# Designing a minibinder for ribosomal protein uS17

The target is the bacterial small ribosomal subunit protein uS17: MATEDSATGTERNTRKMREGVVYSAKMDKTAIVEVTRRSRHPQYSKTVQHRARYYVHDEENTLNAGDRVRIAETRPLSKNKRWRLVDVLERAR

The starting binder is an 85-residue miniprotein: DDEAEFRRLLRALRGRRDLANSIRRTVEEERERYGEDSVINDITGQIMAYLAEEGMASDEALDTIYRVLRRNPGLIQLAIDIIAQ

Here is the predicted structure of the unmutated complex.
């Protein structure tokens, strides 16, 4: 599966960045984004994939289900959300 | 009572094994690399995404989950166990 999720570095700072696909955008200023991550266990030579859903702030209500996006971890000052939209990488249609 | 509300919220997610698995993997893969605070932030966001599907997402729920886990990170395992039921 795709290696892109683990290849984009956050090594220059500690704030986590994720790329994913908007799973649902039915709420005001909020979207749920699904991130597929590839990981490697030190004891196995096997690549393992898992999916995580994140509660993401979208102040402008710009997201639609299926959009491909980049999100970043925010500070606790975002009362409803731990992640925020950084970029829309590709619109669904 | 924060812990009671924490348990109430997690019981609403009972049976969501996909969430339980995702939390477990986040802990396993990220704690050493990014530290416990980052893991708790990540897990809180994941739980909130599922609570939103149940119509239970709120500022208060987010604050409760984050605060409980920050105060006692050992409760991450309790959360996994409840959700995996």
């Amino acid at each position: 599966m795709a290696t892109e999720d683990s290849a984009t570095g956050t090594e220059r700072n500690t704030r986590k960045m994720r790329e994913g696909v908007v799973y649902s955008a039915k709420m005001d200023k909020t979207a749920i984004v699904e991130v597929t991550r590839r990981s490697r266990h030190p004891q196995y030579s096997k690549t393992v994939q898992h999916r995580a859903r994140y509660y993401v702030h979208d102040e402008e209500n710009t997201l639609n289900a299926g959009d491909r996006v980049r999100i970043a971890e925010t500070r606790p000052l975002s009362k409803n959300k731990r992640w925020r939209l950084v970029d829309v990488l590709e619109r669904a249609r | 009572d924060d812990e009671a509300e924490f348990r109430r919220l997690l019981r609403a997610l009972r049976g969501r094994r996909d969430l339980a698995n995702s939390i477990r993997r986040t802990v396993e893969e990220e704690r050493e690399r990014y530290g416990e605070d980052s893991v708790i932030n990540d897990i809180t966001g994941q739980i909130m995404a599922y609570l939103a599907e149940e119509g239970m997402a709120s500022d208060e729920a987010l604050d409760t989950i984050y605060r409980v886990l920050r105060r006692n990170p050992g409760l991450i395992q309790l959360a996994i166990d409840i959700i995996a039921q």

All structures and effects on binding described here are computed, and none has been tested by experiment.

## The rim of the interface

What do the binder edits Glu53Ala, Asp59Tyr and Asp63Leu do together? Glu53 forms a salt bridge with target Arg53, while on helix 4 Asp59 rests against target Lys79 and Asp63 grazes it.

Result: Computed binding goes down sharply, and the variant cannot be placed reliably. Removing three acids facing a basic surface may be costly. The starting design remains the parent, the best so far.

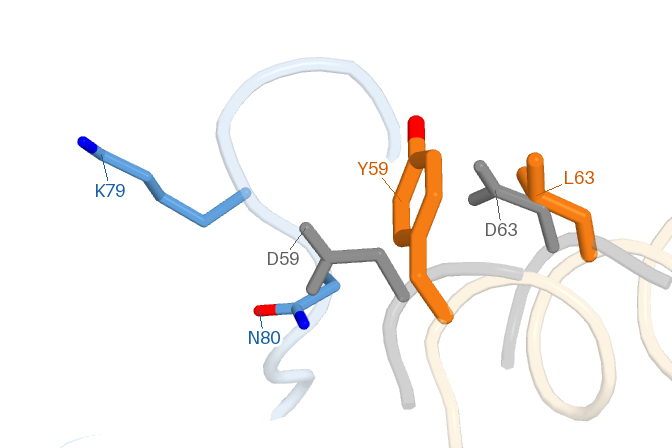
Asp59Tyr and Asp63Leu near target Lys79 and Asn80, with old side chains gray, new ones orange and target residues blue. In every panel, a dashed line is a polar contact in that particular model; the description keeps to bonds found in a majority of the models.

How about Glu29Ala, Ser38Asp and Asp59Glu? Glu29 pairs with target Arg37 and hydrogen-bonds to target Ser39, Ser38 hydrogen-bonds to target Lys16, and Asp59 touches target Lys79.

Result: The variant scores far below the parent in predicted binding. Its position is too uncertain to show which edit is responsible.

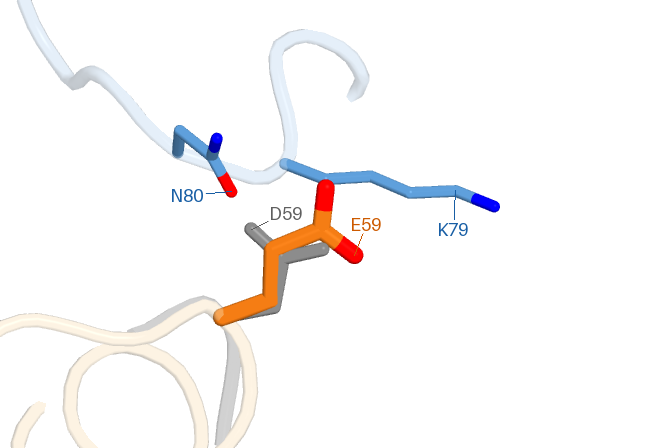
Asp59Glu, laid onto the parent's pose, near target Lys79 and Asn80.

What follows from Ser22Ala, Arg25Ser and Met48Ile? Ser22 brushes target Arg51 and Ala52, Arg25 lies against target His50, and Met48 against target Tyr55.

Result: The modelled interaction gets weaker, with no dependable binding geometry. Shortening residue 25 or branching residue 48 could spoil packing on those rings.

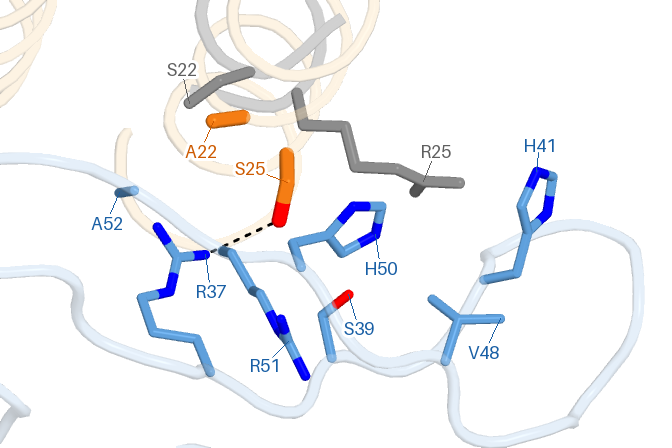
Arg25Ser and Ser22Ala near target His50, Arg51 and Ala52.

And Arg25Leu, Glu53Lys and Asp63Gly? The old residues touch target His50, Arg53 and, faintly, Lys79, respectively.

Result: Computed binding holds level, so the parent stays. Leu25 still meets target His50, and Gly63 makes no lasting contact. Lys53 lies against target Tyr23 but near the like charge of target Arg53, while binder Arg16 is no longer close to that arginine. Either the salt bridge is dispensable or these changes offset each other.

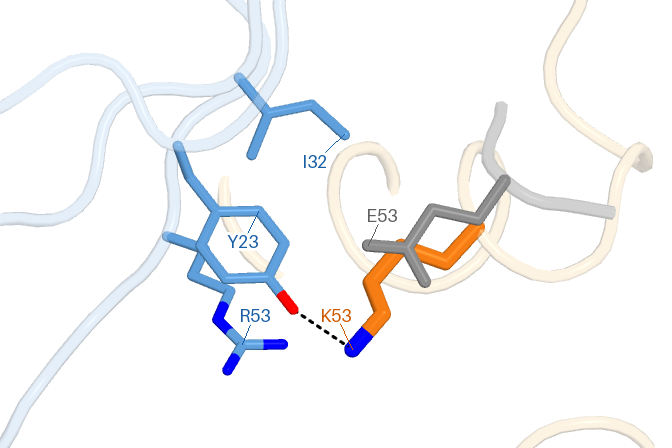
Glu53Lys beside target Tyr23, Ile32 and Arg53.

What does Leu62Met do alone? On helix 4, Leu62 sits against target Tyr55 and the Asn80, Lys81 and Arg82 loop.

Result: Predicted binding is essentially unchanged, and the edit is dropped. Met62 keeps the loop but leaves Tyr55, and binder Tyr66 reaches target Pro76, apparently an even trade.

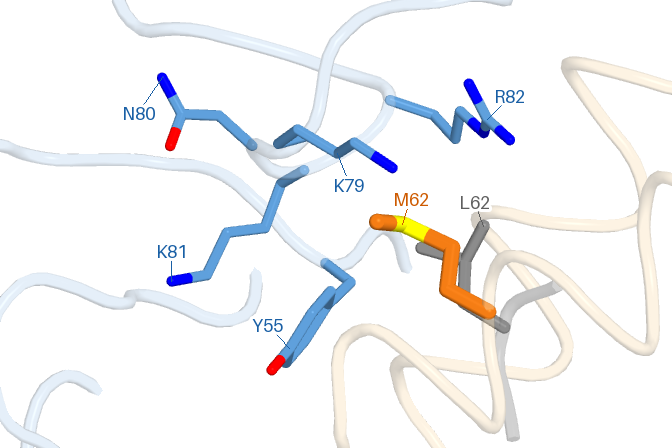
Leu62Met beside target Tyr55, Asn80, Lys81 and Arg82.

## Contacts with the target's charged side chains

What happens with Glu29Ile? On helix 2, Glu29 bonds to target Arg37 and Ser39.

Result: The variant is computed to bind like the parent and is not kept. Ile29 leans on target Ser39, and binder Ser22 gains hydrogen bonds to target His50. The Arg37 salt bridge seems replaceable, perhaps because binder Glu30 also pairs with that arginine.

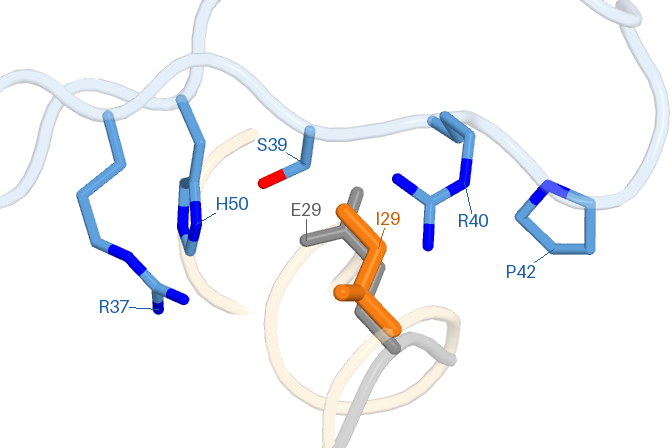
Glu29Ile near target Arg37 and Ser39.

How do Asn41His, Asp42Trp and Gln46Tyr fare on helix 3? Asn41 hydrogen-bonds to target Glu73. Asp42 forms salt bridges with target Lys16 and Arg18 and a hydrogen bond with target Tyr54. Gln46 contacts target Ala52 and Tyr54.

Result: The combination is computed to be highly unfavorable, and no clear complex emerges. Three rings probably crowd this polar patch while removing a well-paired charge.

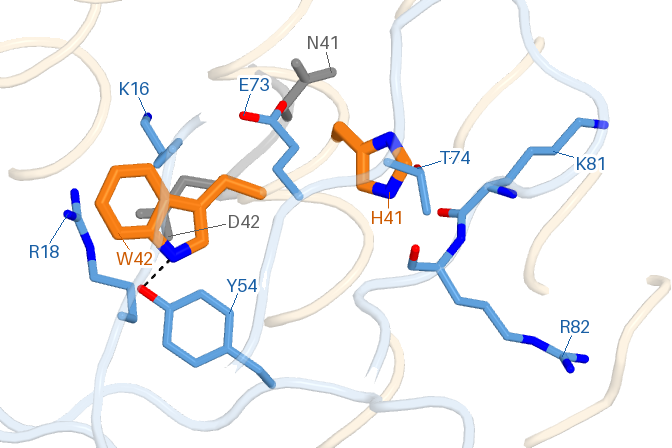
Asp42Trp and Asn41His near target Lys16, Arg18, Tyr54 and Glu73.

What about Leu62Glu, where leucine touches target Tyr55 and the loop from Asn80 to Arg82?

Result: The modelled interaction is about as strong as before, and the parent stands. Glu62 lies along target Arg82 and hydrogen-bonds to its backbone, while binder Tyr66 meets target Pro76. Polar contact apparently substitutes for lost packing.

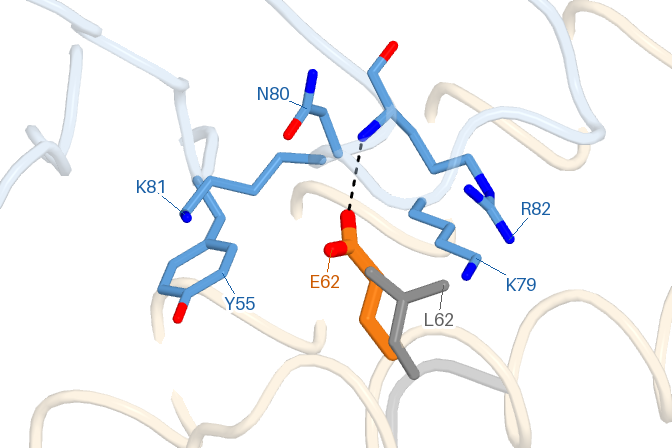
Leu62Glu near target Tyr55, Lys81 and Arg82.

What does Thr44Glu change? Thr44, on helix 3, has no consistent contact with the target.

Result: Computed binding hardly moves, so the edit is left out. Glu44 forms a salt bridge with target Arg82, but such a pair may only repay the cost of shedding water.

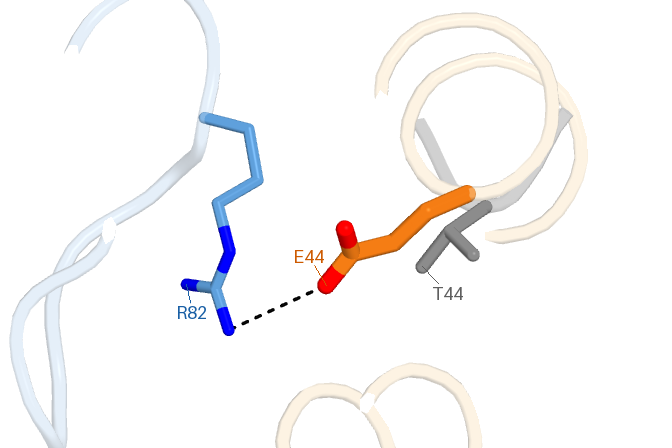
Thr44Glu beside target Arg82.

And Asp18Phe, on helix 2, where the aspartate only skims target Arg53?

Result: Predicted binding matches the parent's, and the edit is not adopted. Phe18 finds no stable partner. Binder Arg16 loses its like-charge approach to target Arg53, and Glu29 its bridge to target Arg37, changes that may cancel.

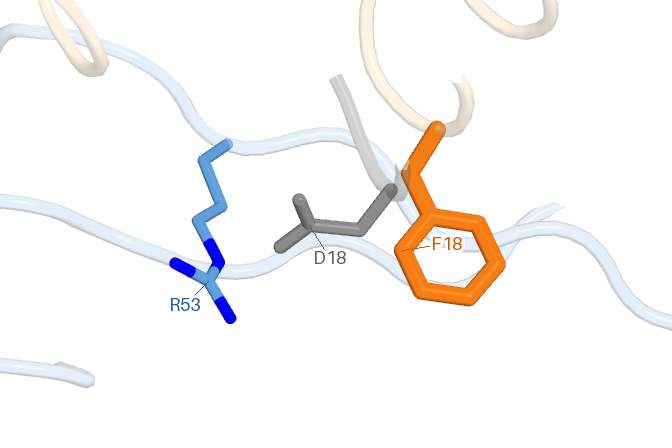
Asp18Phe near target Arg53.

## Around the target strand from Arg51 to Tyr55

What comes of Glu29Asp, Gly45Arg and Ala49Ile? Glu29 bonds to target Arg37 and Ser39. In mid-helix 3, Gly45 shares a backbone hydrogen bond with target Tyr55, and Ala49 nestles against target Ile32, Arg53, Tyr54 and Tyr55.

Result: The modelled interaction gets much weaker, leaving the binder's placement unresolved. Isoleucine may overfill the site at 49, and arginine at 45 would approach a basic loop, but neither is tested alone.

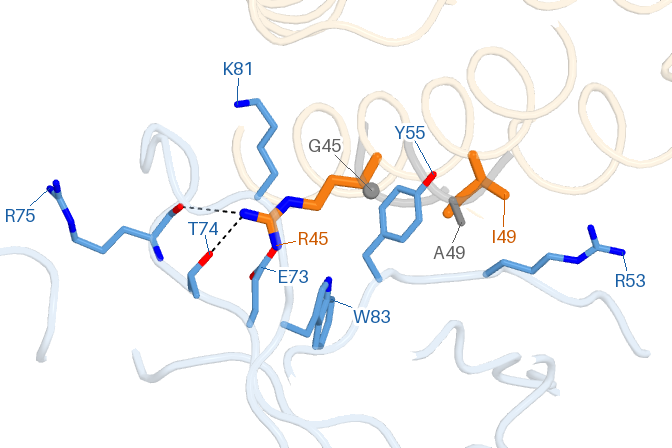
Gly45Arg and Ala49Ile near target Arg53, Tyr55, Lys81 and Trp83.

What does Ser22Ala do by itself? Ser22 lightly touches target Arg51 and Ala52.

Result: Computed binding stays about the same, and the parent is retained. Ala22 settles against target Ala52. This suggests that the earlier loss involving this edit owed more to Arg25Ser, Met48Ile or the combination.

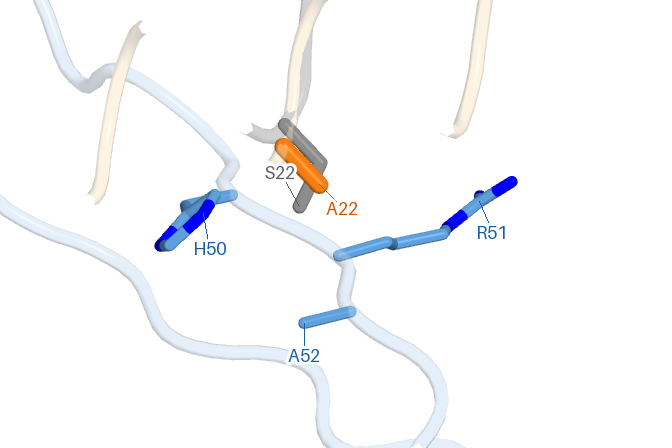
Ser22Ala beside target His50, Arg51 and Ala52.

How about Ala49Arg, Tyr50Ala and Leu62Phe? Ala49 fits against target Ile32 and Arg53 to Tyr55, Tyr50 covers target Arg53, and Leu62 touches target Tyr55 and the Asn80 to Arg82 loop.

Result: Predicted binding falls far below the parent's, without a trustworthy pose. A long cation in alanine's snug site, beside target Arg53, is a plausible cause, though the other edits may contribute.

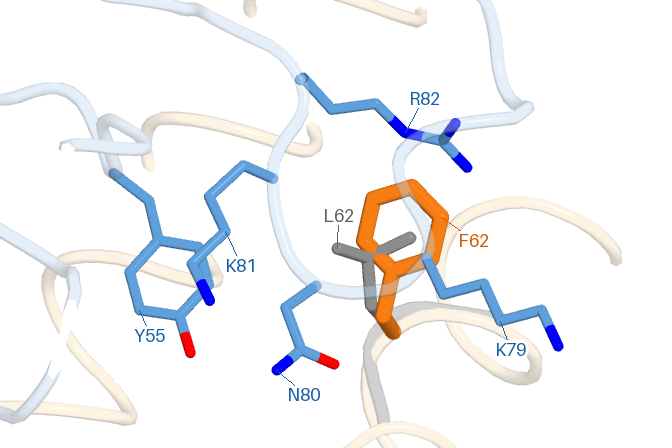
Leu62Phe, laid onto the parent's pose, near target Tyr55, Lys81 and Arg82.

What follows from Glu29Lys, Gln46Val and Ala49Ser? Glu29 pairs with target Arg37, Gln46 touches target Ala52 and Tyr54, and Ala49 sits against target Ile32 and Arg53 to Tyr55.

Result: Computed binding probably goes down, and the binder shifts. Lys29 has no regular partner, Ser49 moves to target Arg51 and Ala52, and Val46 only brushes them. Binder Gly45 bonds to the backbone of target Arg53, and binder Arg70 nears the like charge of target Arg82. Helix 3 seems to have slid along the strand.

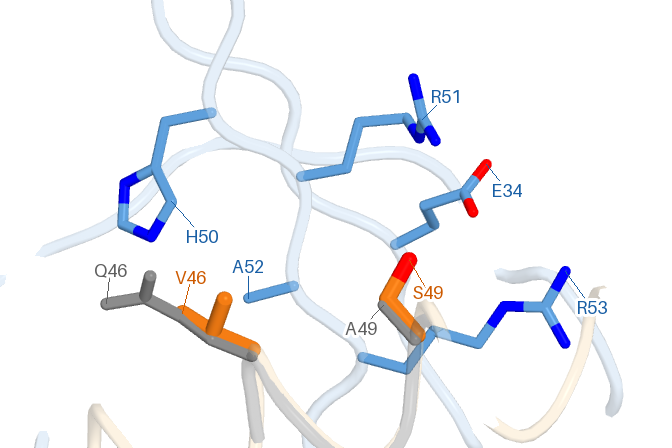
Ala49Ser and Gln46Val near target Arg51, Ala52 and Arg53, with the old binder laid onto the new pose.

And Glu29Leu, Asp42Ile and Ala49Ile? Glu29 pairs with target Arg37, Asp42 bonds to target Lys16, Arg18 and Tyr54, and Ala49 lies against the target strand.

Result: These edits are computed to be very unfavorable, and the model finds no convincing fit. Since position 29 tolerates isoleucine, the lost charge at 42 and added bulk at 49 are likelier causes.

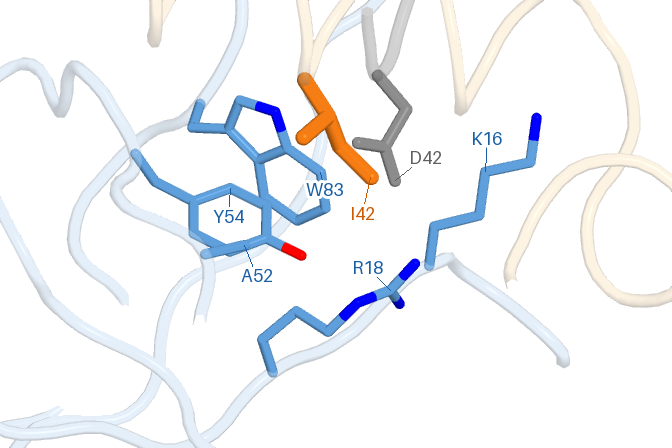
Asp42Ile near target Lys16, Arg18 and Tyr54.

What does Gly45Asn do? Gly45 has no side chain and meets target Tyr55 backbone to backbone.

Result: Computed binding goes up greatly, and this variant becomes the parent. Asn45 keeps the backbone bond, hydrogen-bonds to the backbone of target Lys81 and Trp83, and rests on Trp83. Binder Asn41 trades target Glu73 for the same two residues, while Ser38 lets go of target Lys16. A compact, neutral amide likely fills unused space and satisfies backbone groups there.

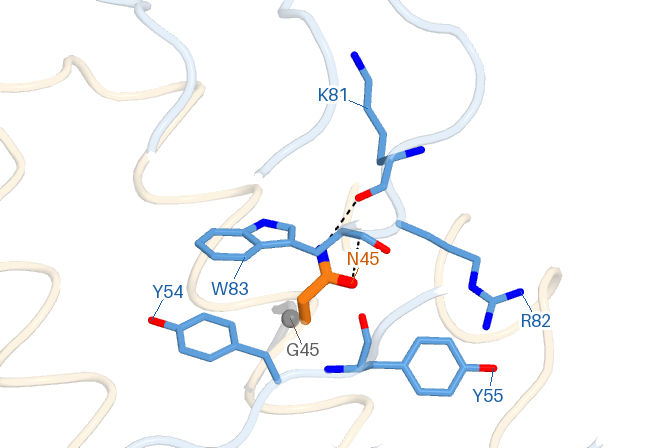
Gly45Asn among target Tyr55, Lys81 and Trp83.

## The target's Lys16 and the loop from Leu77 to Arg82

What do Glu30Asp, Leu62Met and Tyr66Trp do together? In the parent, Glu30 pairs with target Lys16, Arg18 and Arg37, Leu62 touches target Tyr55, Lys81 and Arg82, and Tyr66 touches target Lys81.

Result: The modelled interaction gets stronger, and all three edits pass into the new parent. Asp30 gives up only Arg37, Met62 keeps leucine's partners, and Trp66 spreads over target Ser78, Lys79 and Lys81. Binder Asp37 and Asn41 reach target Leu77, and Ser38 regains target Lys16, though Asn41 and Asn45 lose some hydrogen bonds. The larger ring may help by covering more loop, but its share is not isolated.

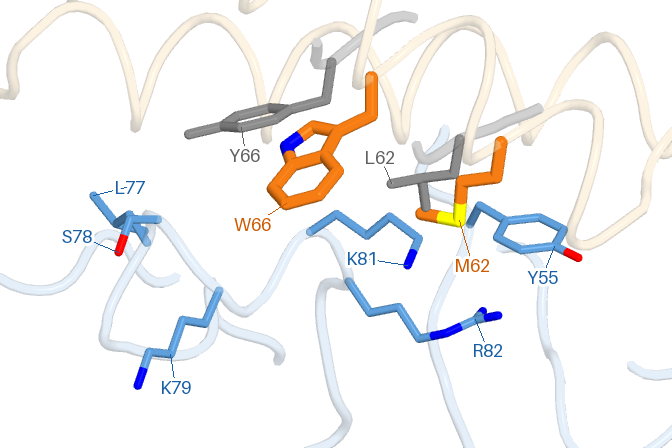
Leu62Met and Tyr66Trp near target Tyr55, Ser78, Lys79 and Lys81.

What about Tyr34Arg? On helix 2, Tyr34 lies against target Lys16.

Result: The variant scores far below the parent in modelled binding and is discarded. Arg34 holds no lasting contact, binder Ser38 loses target Lys16, and Asp37 and Asn41 lose target Leu77. A ring suits lysine's hydrocarbon stem and charged tip, whereas arginine probably repels it.

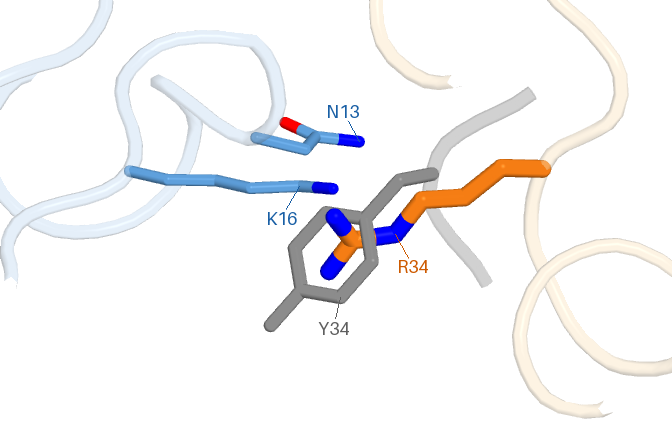
Tyr34Arg near target Asn13 and Lys16, with the old binder laid onto the new pose.

How does Asn41Asp fare? Asn41 now hydrogen-bonds to the backbone of target Leu77 and Asn80.

Result: Computed binding goes down, so the parent stays. Asp41 gains a salt bridge with target Lys81 but sits near the like charge of target Glu73. Unlike asparagine, it cannot donate side-chain hydrogen bonds, which may explain the lost backbone contacts. Binder Asp42 also loses its hydrogen bond to target Tyr54.

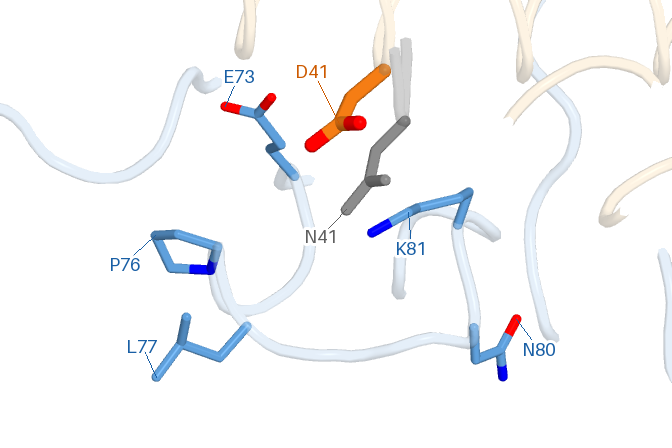
Asn41Asp near target Glu73, Leu77, Asn80 and Lys81.

## What uS17 wants from a binder

The best design carries Glu30Asp, Gly45Asn, Leu62Met and Tyr66Trp, and its predicted binding is far above the starting design's: DDEAEFRRLLRALRGRRDLANSIRRTVEEDRERYGEDSVINDITNQIMAYLAEEGMASDEAMDTIWRVLRRNPGLIQLAIDIIAQ

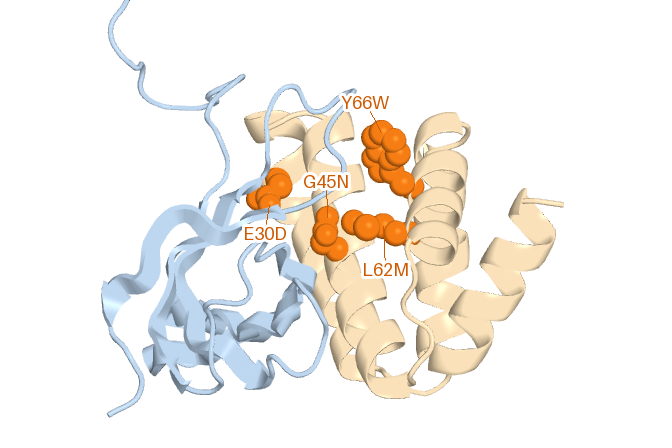
The final complex, with the target pale blue, the binder pale orange and side chains that differ from the start as orange spheres.

The predictions favor binder helix 3 lying close along target Arg53 to Tyr55. Asparagine at binder position 45, reaching target Lys81 and Trp83, gives the clearest gain, and a neutral amide also suits position 41. Alanine at 49 looks safest, although its replacements all come with other edits.

Around target Lys16, the models favor an aromatic ring at binder position 34 and retain acids at 30 and 42. On helix 4, tryptophan at 66 and methionine at 62 cover the target loop in the best design, though 62 is permissive. Binder positions 18, 22, 29 and 44 each accept a substitution with little computed effect.

The predictions argue against a positive charge at 34 or an acid at 41 and, less directly, against bulk at 42 and 49 or removing several acids at once. An added salt bridge does not by itself ensure stronger modelled binding, even on this basic target.